Client: The target is a putative quinol monooxygenase from Bradyrhizobium: MAKLAIVATIKTVPGKRDEYLKHLRAHRHRCLTGEPGTLSFEILVPREEADTLLLYEVYASDDAFQTHWTGASIQQMRQDAGGLQVSISGVRSDLIE

The starting minibinder is: QSLPDVKFKSKEDQKLFEENFRRAAALVKKGSPASLKEVQRLEKKQEKLQRKNGVPVQSFFPL

This is the structural model for those sequences.
């Protein structure tokens, strides 16, 4: 089965993108070093759009995403940055190699 | 998390989608293992509602 890719858009509370990004970078680091099934976790800052971050995440499988979704790092991220986020939504895709 | 700005053809399905979204958002905030399992169940319902109404299928609680 194909690897799972997620492309997501985050809207932050106005003026809070840098603070959110600090927590998101820490979450990324914890995932890439502590979750073998989290293969890539890229954070993009749009050049022309305020209060917005983009994510490109790759998981080895749906089960690997399940491990990530219920893991310690995402729980910490929700605690650290939950109040800084207006919305997040994403599209799940099969990664074609 | 703000309610998605999405319009369904069915008003009944729109109301259910919005209710499920609000419930899932509250459960994610709660964060217990049981709450997170319920979020996953609700996300599957949200996918079905989006497909039924011809709206692009999105997940609302990734990270």
């Amino acid at each position: 089965m194909a690897k799972l890719a997620i492309v997501a858009t985050i809207k932050t509370v106005p003026g809070k993108r840098d603070e959110y990004l600090k927590h998101l970078r820490a979450h990324r680091h914890r995932c890439l070093t502590g979750e073998p099934g989290t293969l890539s976790f890229e954070i993009l800052v749009p050049r022309e759009e305020a209060d917005t971050l983009l994510l490109y995440e790759v998981y080895a499988s749906d089960d690997a995403f399940q491990t990530h979704w219920t893991g310690a790092s995402i729980q910490q991220m929700r605690q650290d940055a939950g109040g800084l986020q207006v919305s997040i939504s994403g599209v799940r895709s099969d990664l074609i190699e | 998390q703000s309610l998605p700005d999405v319009k369904f053809k069915s008003k009944e399905d729109q109301k259910l989608f919005e209710e499920n979204f609000r419930r899932a958002a509250a459960l994610v905030k709660k964060g217990s293992p049981a709450s997170l399992k319920e979020v996953q169940r609700l996300e599957k319902k949200q996918e079905k509602l989006q497909r039924k109404n011809g709206v692009p299928v999105q997940s609302f609680f990734p990270l």

Consultant: Every structure and binding outcome here is predicted rather than measured.

Client: Would a binder with alanine in place of Gln1, tryptophan in place of Pro62 and lysine in place of Leu63 bind less well?

Consultant: Yes, far less well, by prediction, and no reliable pose emerges. Originally, Gln1 hydrogen-bonds to target Gln85, Pro62 rests on target Ile88, and Leu63 nestles against target Ile74, Met77 and Ile88. A charge probably suits that greasy patch poorly, though any of the three substitutions could be responsible.

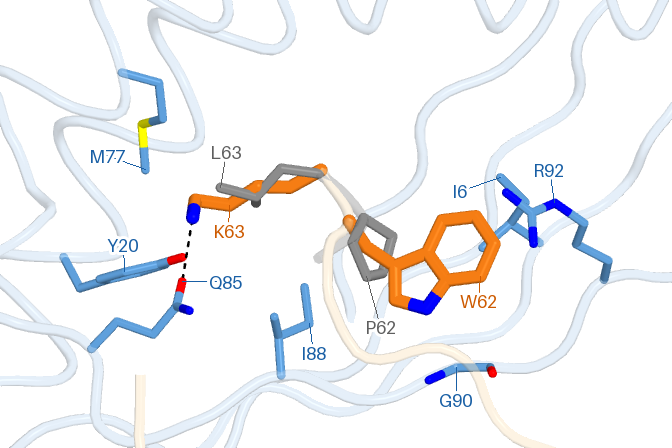
Lysine in place of Leu63 and tryptophan in place of Pro62, old side chains gray and new orange, with target residues including Met77 and Ile88 blue. Only one of the repeated predictions is pictured each time, with dashes for its possible hydrogen bonds; the text follows the consensus of the predictions, so the two can differ.

Client: Explain what tyrosine in place of both Leu36 and Gln40 does to binding.

Consultant: It impairs predicted binding. On the binder's second helix, Tyr36 engages target Trp69 and Arg78, which leucine only grazes, while Tyr40 trades a hydrogen bond to target Gln66 for broader packing. The binder's first two residues lose hydrogen bonds, suggesting that the bulky rings shift its seating.

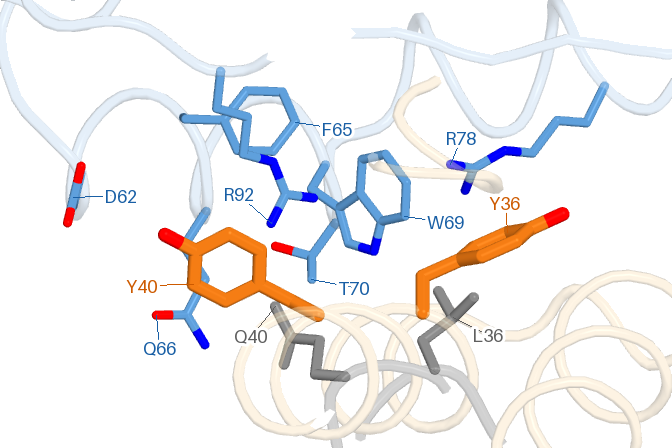
Tyrosine in place of Leu36 and Gln40, with target Gln66, Trp69 and Arg78.

Client: What's the verdict on asparagine in place of Ser2 and arginine in place of Gln58?

Consultant: Indifferent: no real change is predicted. Asn2 keeps the backbone hydrogen bond to target Val86, and Arg58 leans on target Val91, which glutamine only brushes. The starting design remains the parent sequence.

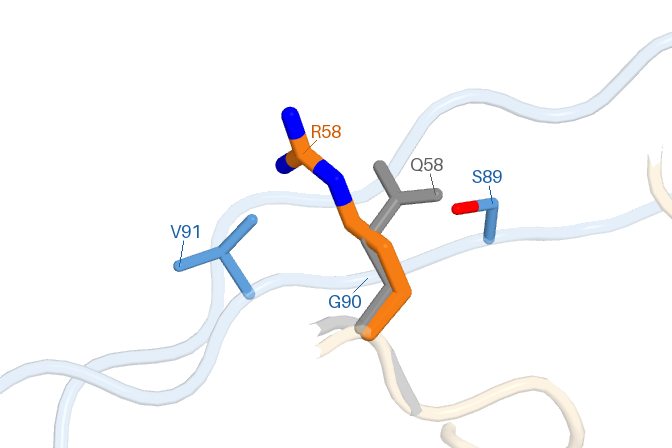
Arginine in place of Gln58, with target Ser89, Gly90 and Val91.

Client: Should I prioritize histidine in place of Gln1 with glutamate in place of Leu36?

Consultant: No, expected binding falls sharply, leaving no dependable pose. In the parent sequence, Gln1 bonds to target Gln85 and the Ile88 backbone, while Leu36 skims target Trp69 and Arg78. Losing glutamine's bonds may matter, but the two effects cannot be separated.

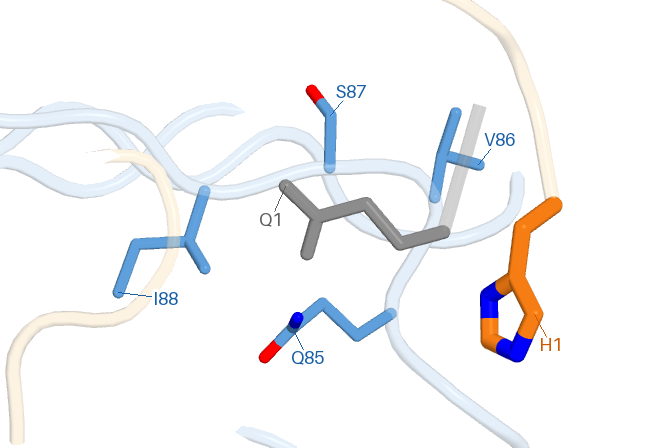
Histidine in place of Gln1, laid onto the parent sequence's pose, with target Gln85 and Ile88.

Client: Would tyrosine in place of Gln58 with alanine in place of Phe60 outcompete the parent sequence?

Consultant: No, it is predicted to lose badly, and its placement is uncertain. Gln58 contributes little contact, whereas Phe60 lies against target Ser89. Removing that ring may deprive the binder's tail of support, although the tyrosine could also hurt.

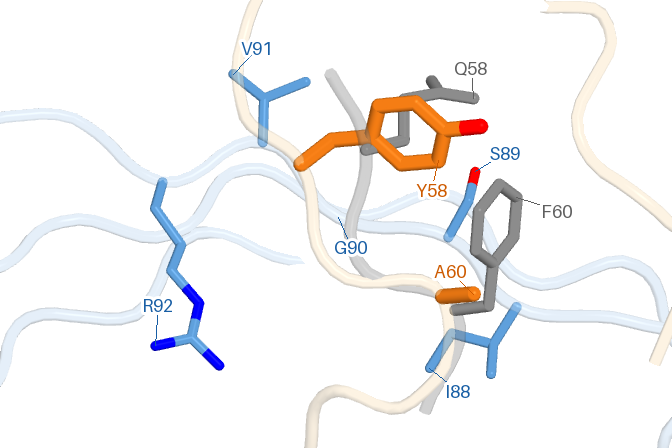
Tyrosine in place of Gln58 and alanine in place of Phe60, with target Ser89 and Val91.

Client: Say what leucine in place of Phe60 and serine in place of Phe61 do to the interaction.

Consultant: They greatly loosen the modelled interaction, and no convincing complex forms. The original rings cover target Ser89 and Trp69 respectively, so smaller side chains plausibly leave too little packing.

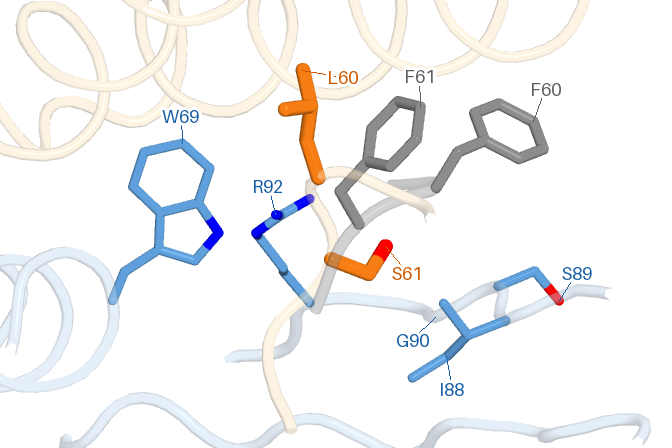
Leucine in place of Phe60 and serine in place of Phe61, with target Trp69 and Ser89.

Client: Would leucine in place of Phe61 with threonine in place of Leu63 bind less well than the parent sequence?

Consultant: Yes, predicted binding is much weaker, with no trustworthy pose. The ring against target Trp69 is gone, and short, polar threonine probably fills the patch at target Ile74, Met77 and Ile88 poorly. Either could account for the drop.

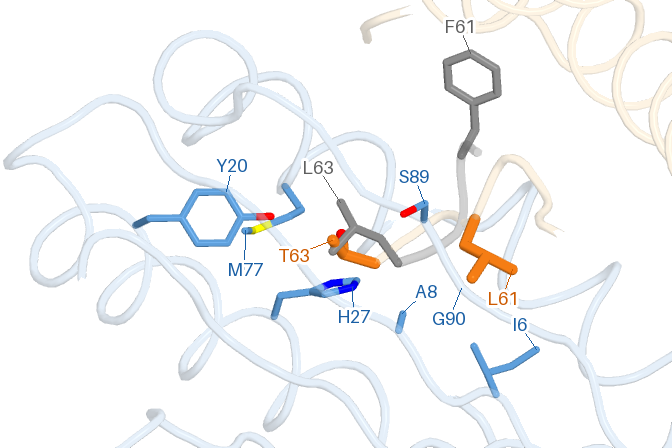
Leucine in place of Phe61 and threonine in place of Leu63, with target His27 and Met77.

Client: Explain the effect of asparagine in place of Gln1, threonine in place of Gln58 and tyrosine in place of Phe61.

Consultant: They severely impair computed binding, and the pose is unresolved. Asparagine may be too short for Gln1's hydrogen bonds, and an added hydroxyl may disturb the ring's fit against target Trp69. Threonine could also reshape the tail.

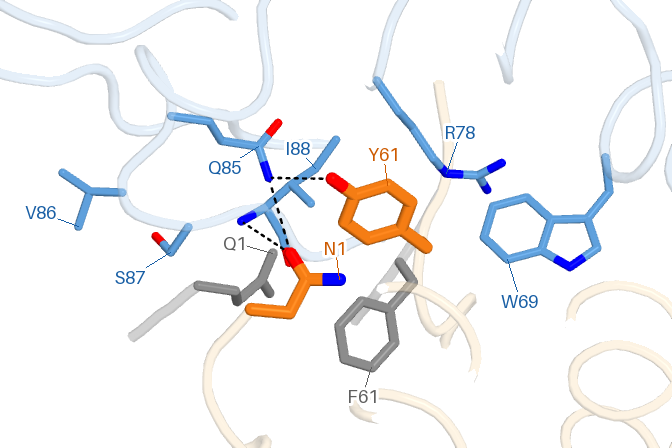
Asparagine in place of Gln1 and tyrosine in place of Phe61, with target Trp69 and Gln85.

Client: What's the verdict on methionine in place of Gln1, tyrosine in place of Val28 and threonine in place of Phe60?

Consultant: Unfavorable: weaker predicted binding. Met1 still touches target Ile88 but lacks glutamine's hydrogen bonds, and Thr60 hardly reaches target Ser89. Tyr28, on the first helix, keeps valine's contact with target Arg78 and adds Trp69, apparently without making up the difference.

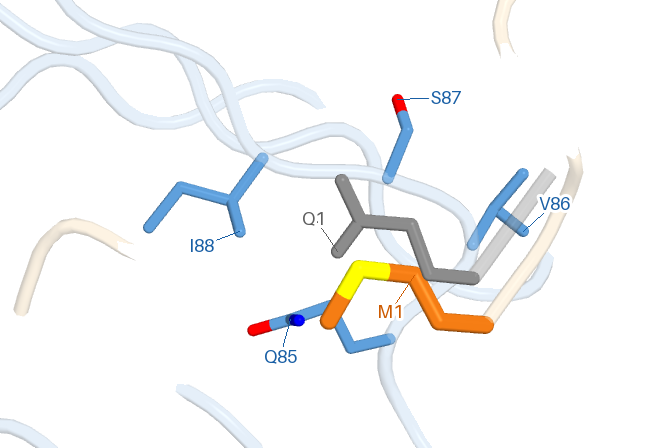
Methionine in place of Gln1, with target Gln85 and Ile88.

Client: Should I prioritize phenylalanine in place of Leu36, tyrosine in place of Gln40 and leucine in place of Val57?

Consultant: No, expected binding drops steeply, with no credible pose. Leu36 and Val57 only graze the target, but Gln40 hydrogen-bonds to target Gln66. Both designs with rings at binder positions 36 and 40 fare worse, which suggests crowding near target Trp69.

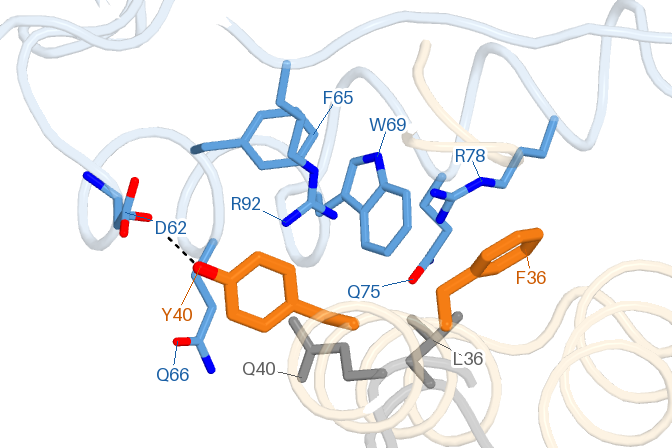
Phenylalanine in place of Leu36 and tyrosine in place of Gln40, with target Gln66 and Trp69.

Client: Would arginine in place of Gln58 with isoleucine in place of Pro62 outcompete the parent sequence?

Consultant: Yes, the predictions suggest it would, and it becomes the parent sequence. Where proline meets only target Ile88, isoleucine also reaches Ile6, Phe65 and Gly90, seemingly filling a hydrophobic hollow. Arg58 again rests on target Val91, but the earlier design containing it shows no gain, so Ile62 is the likelier contributor.

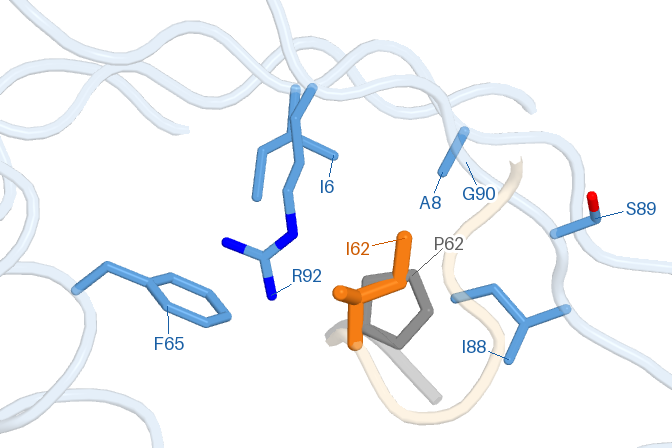
Isoleucine in place of Pro62, with target Ile6, Phe65, Ile88 and Gly90.

Client: Say what asparagine in place of Ser2 does on its own.

Consultant: Nothing notable; the modelled interaction holds, and serine stays. Both residues touch target Val86 and pair with it backbone to backbone, a bond that needs no particular side chain.

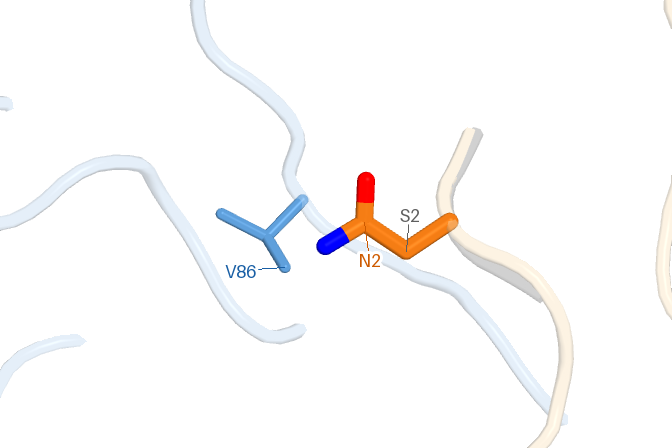
Asparagine in place of Ser2, with target Val86.

Client: Would alanine in place of Glu47 with isoleucine in place of Phe61 bind less well?

Consultant: Yes, it is predicted to. Ala47 gives up a faint contact with target Arg92, and Ile61 presses against target Trp69 without Phe61's backbone hydrogen bond to it. Binder Gln1 and Gln40 also lose contacts, so the disturbance appears to spread.

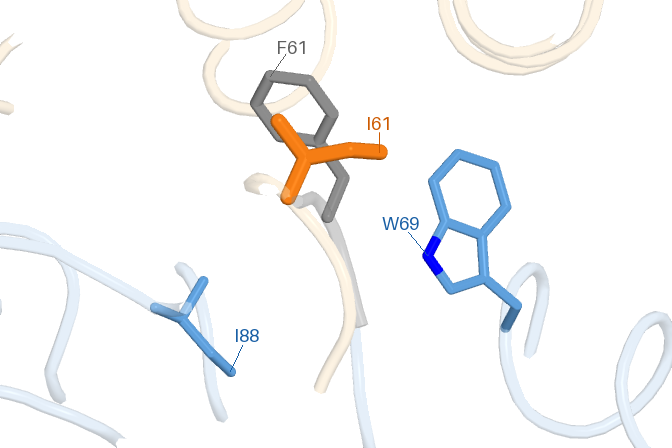
Isoleucine in place of Phe61, with target Trp69 and Ile88.

Client: Explain what aspartate in place of Val28 and leucine in place of Val57 do.

Consultant: They greatly impair predicted binding. Asp28 keeps valine's packing against target Arg78 and adds a salt bridge, while position 57 stays peripheral. The contacts don't explain the loss; the cost of partly burying a charge is one possibility.

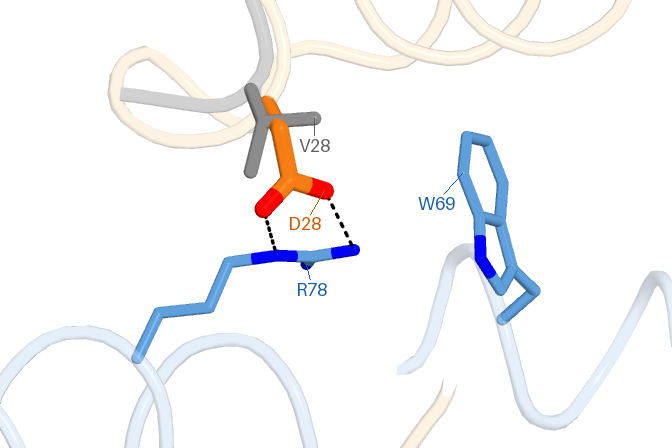
Aspartate in place of Val28, with target Trp69 and Arg78.

Client: What's the verdict on leucine in place of Asn20, lysine in place of Arg58 and leucine in place of Ile62?

Consultant: Favorable: stronger computed binding, so all three carry forward. Position 20 has no lasting target contact either way, Lys58 touches target Val91 less than arginine does, and Leu62 keeps target Ile6, Ile88 and Gly90 but not Phe65. These contacts leave the gain unexplained, and no single substitution can be credited.

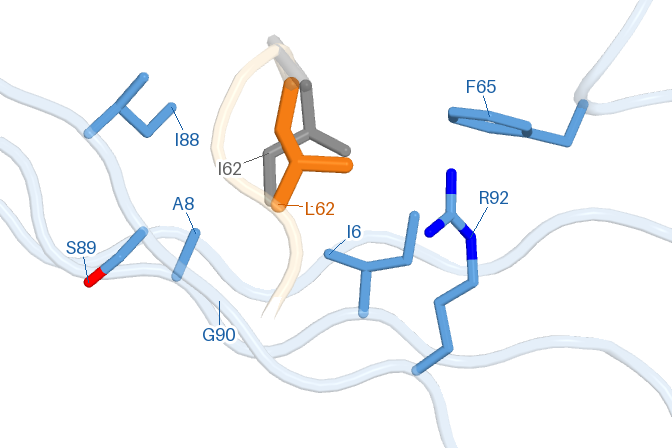
Leucine in place of Ile62, with target Ile6, Phe65 and Ile88.

Client: Should I prioritize tyrosine in place of Ser59?

Consultant: Yes, predicted binding rises, and the substitution is kept. The backbone bond to target Gly90 persists, while serine's hydrogen bond to target Arg92 gives way to packing, plausibly because an aromatic face suits arginine's flat, charged group. Binder Glu43 gains a salt bridge to Arg92 and Phe61 a backbone bond to target Arg78, though Leu62 leaves target Ile88.

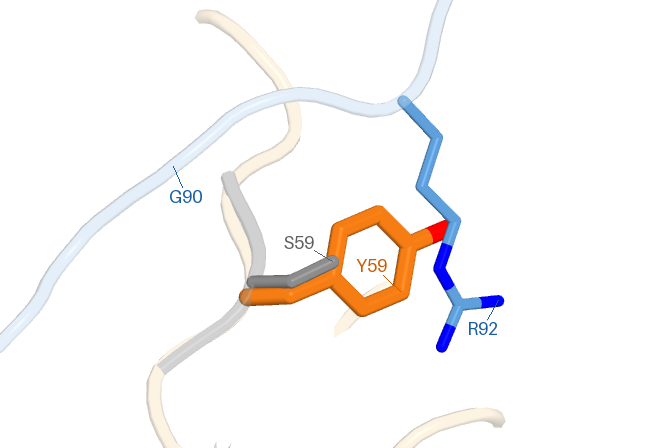
Tyrosine in place of Ser59, with target Gly90 and Arg92.

Client: Which design is best overall?

Consultant: The one with leucine in place of both Asn20 and Pro62, lysine in place of Gln58 and tyrosine in place of Ser59. It is predicted to bind far better than the start, with a confidently modelled interface.

Its sequence is: QSLPDVKFKSKEDQKLFEELFRRAAALVKKGSPASLKEVQRLEKKQEKLQRKNGVPVKYFFLL

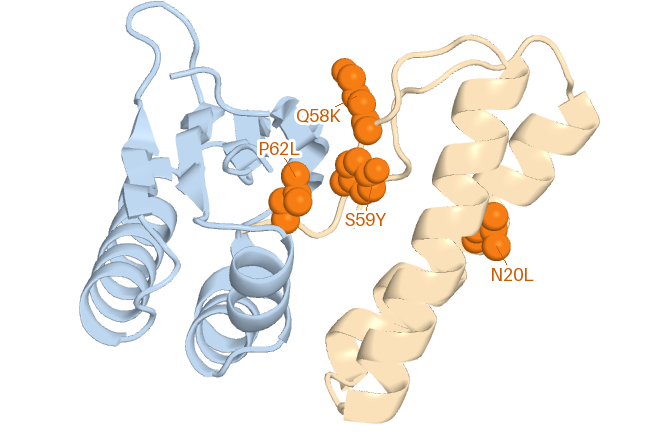
The final complex, target pale blue and binder pale orange, with side chains that differ from the start as orange spheres.

Client: What does this target want from a binder?

Consultant: The predictions favor an aromatic and aliphatic tail. Binder Tyr59 lies against target Arg92, and leucine or isoleucine at 62 reaches toward target Ile6 and Phe65. Leu63 meets target Ile74 and Ile88 while its backbone bonds to His27 and His68. Every design replacing binder Gln1, Phe60, Phe61 or Leu63 fares worse, though always alongside other substitutions. Positions 2 and 58 tolerate some polar alternatives.

On the binder's helices, the predictions favor modest hydrophobic side chains at 28, 36 and 39 around target Trp69 and Arg78, glutamine at 40 for target Gln66, and glutamate at 43 for target Arg92. Judging from combined substitutions, they disfavor paired rings at 36 and 40, aspartate at 28, and small or polar replacements at 60, 61 and 63.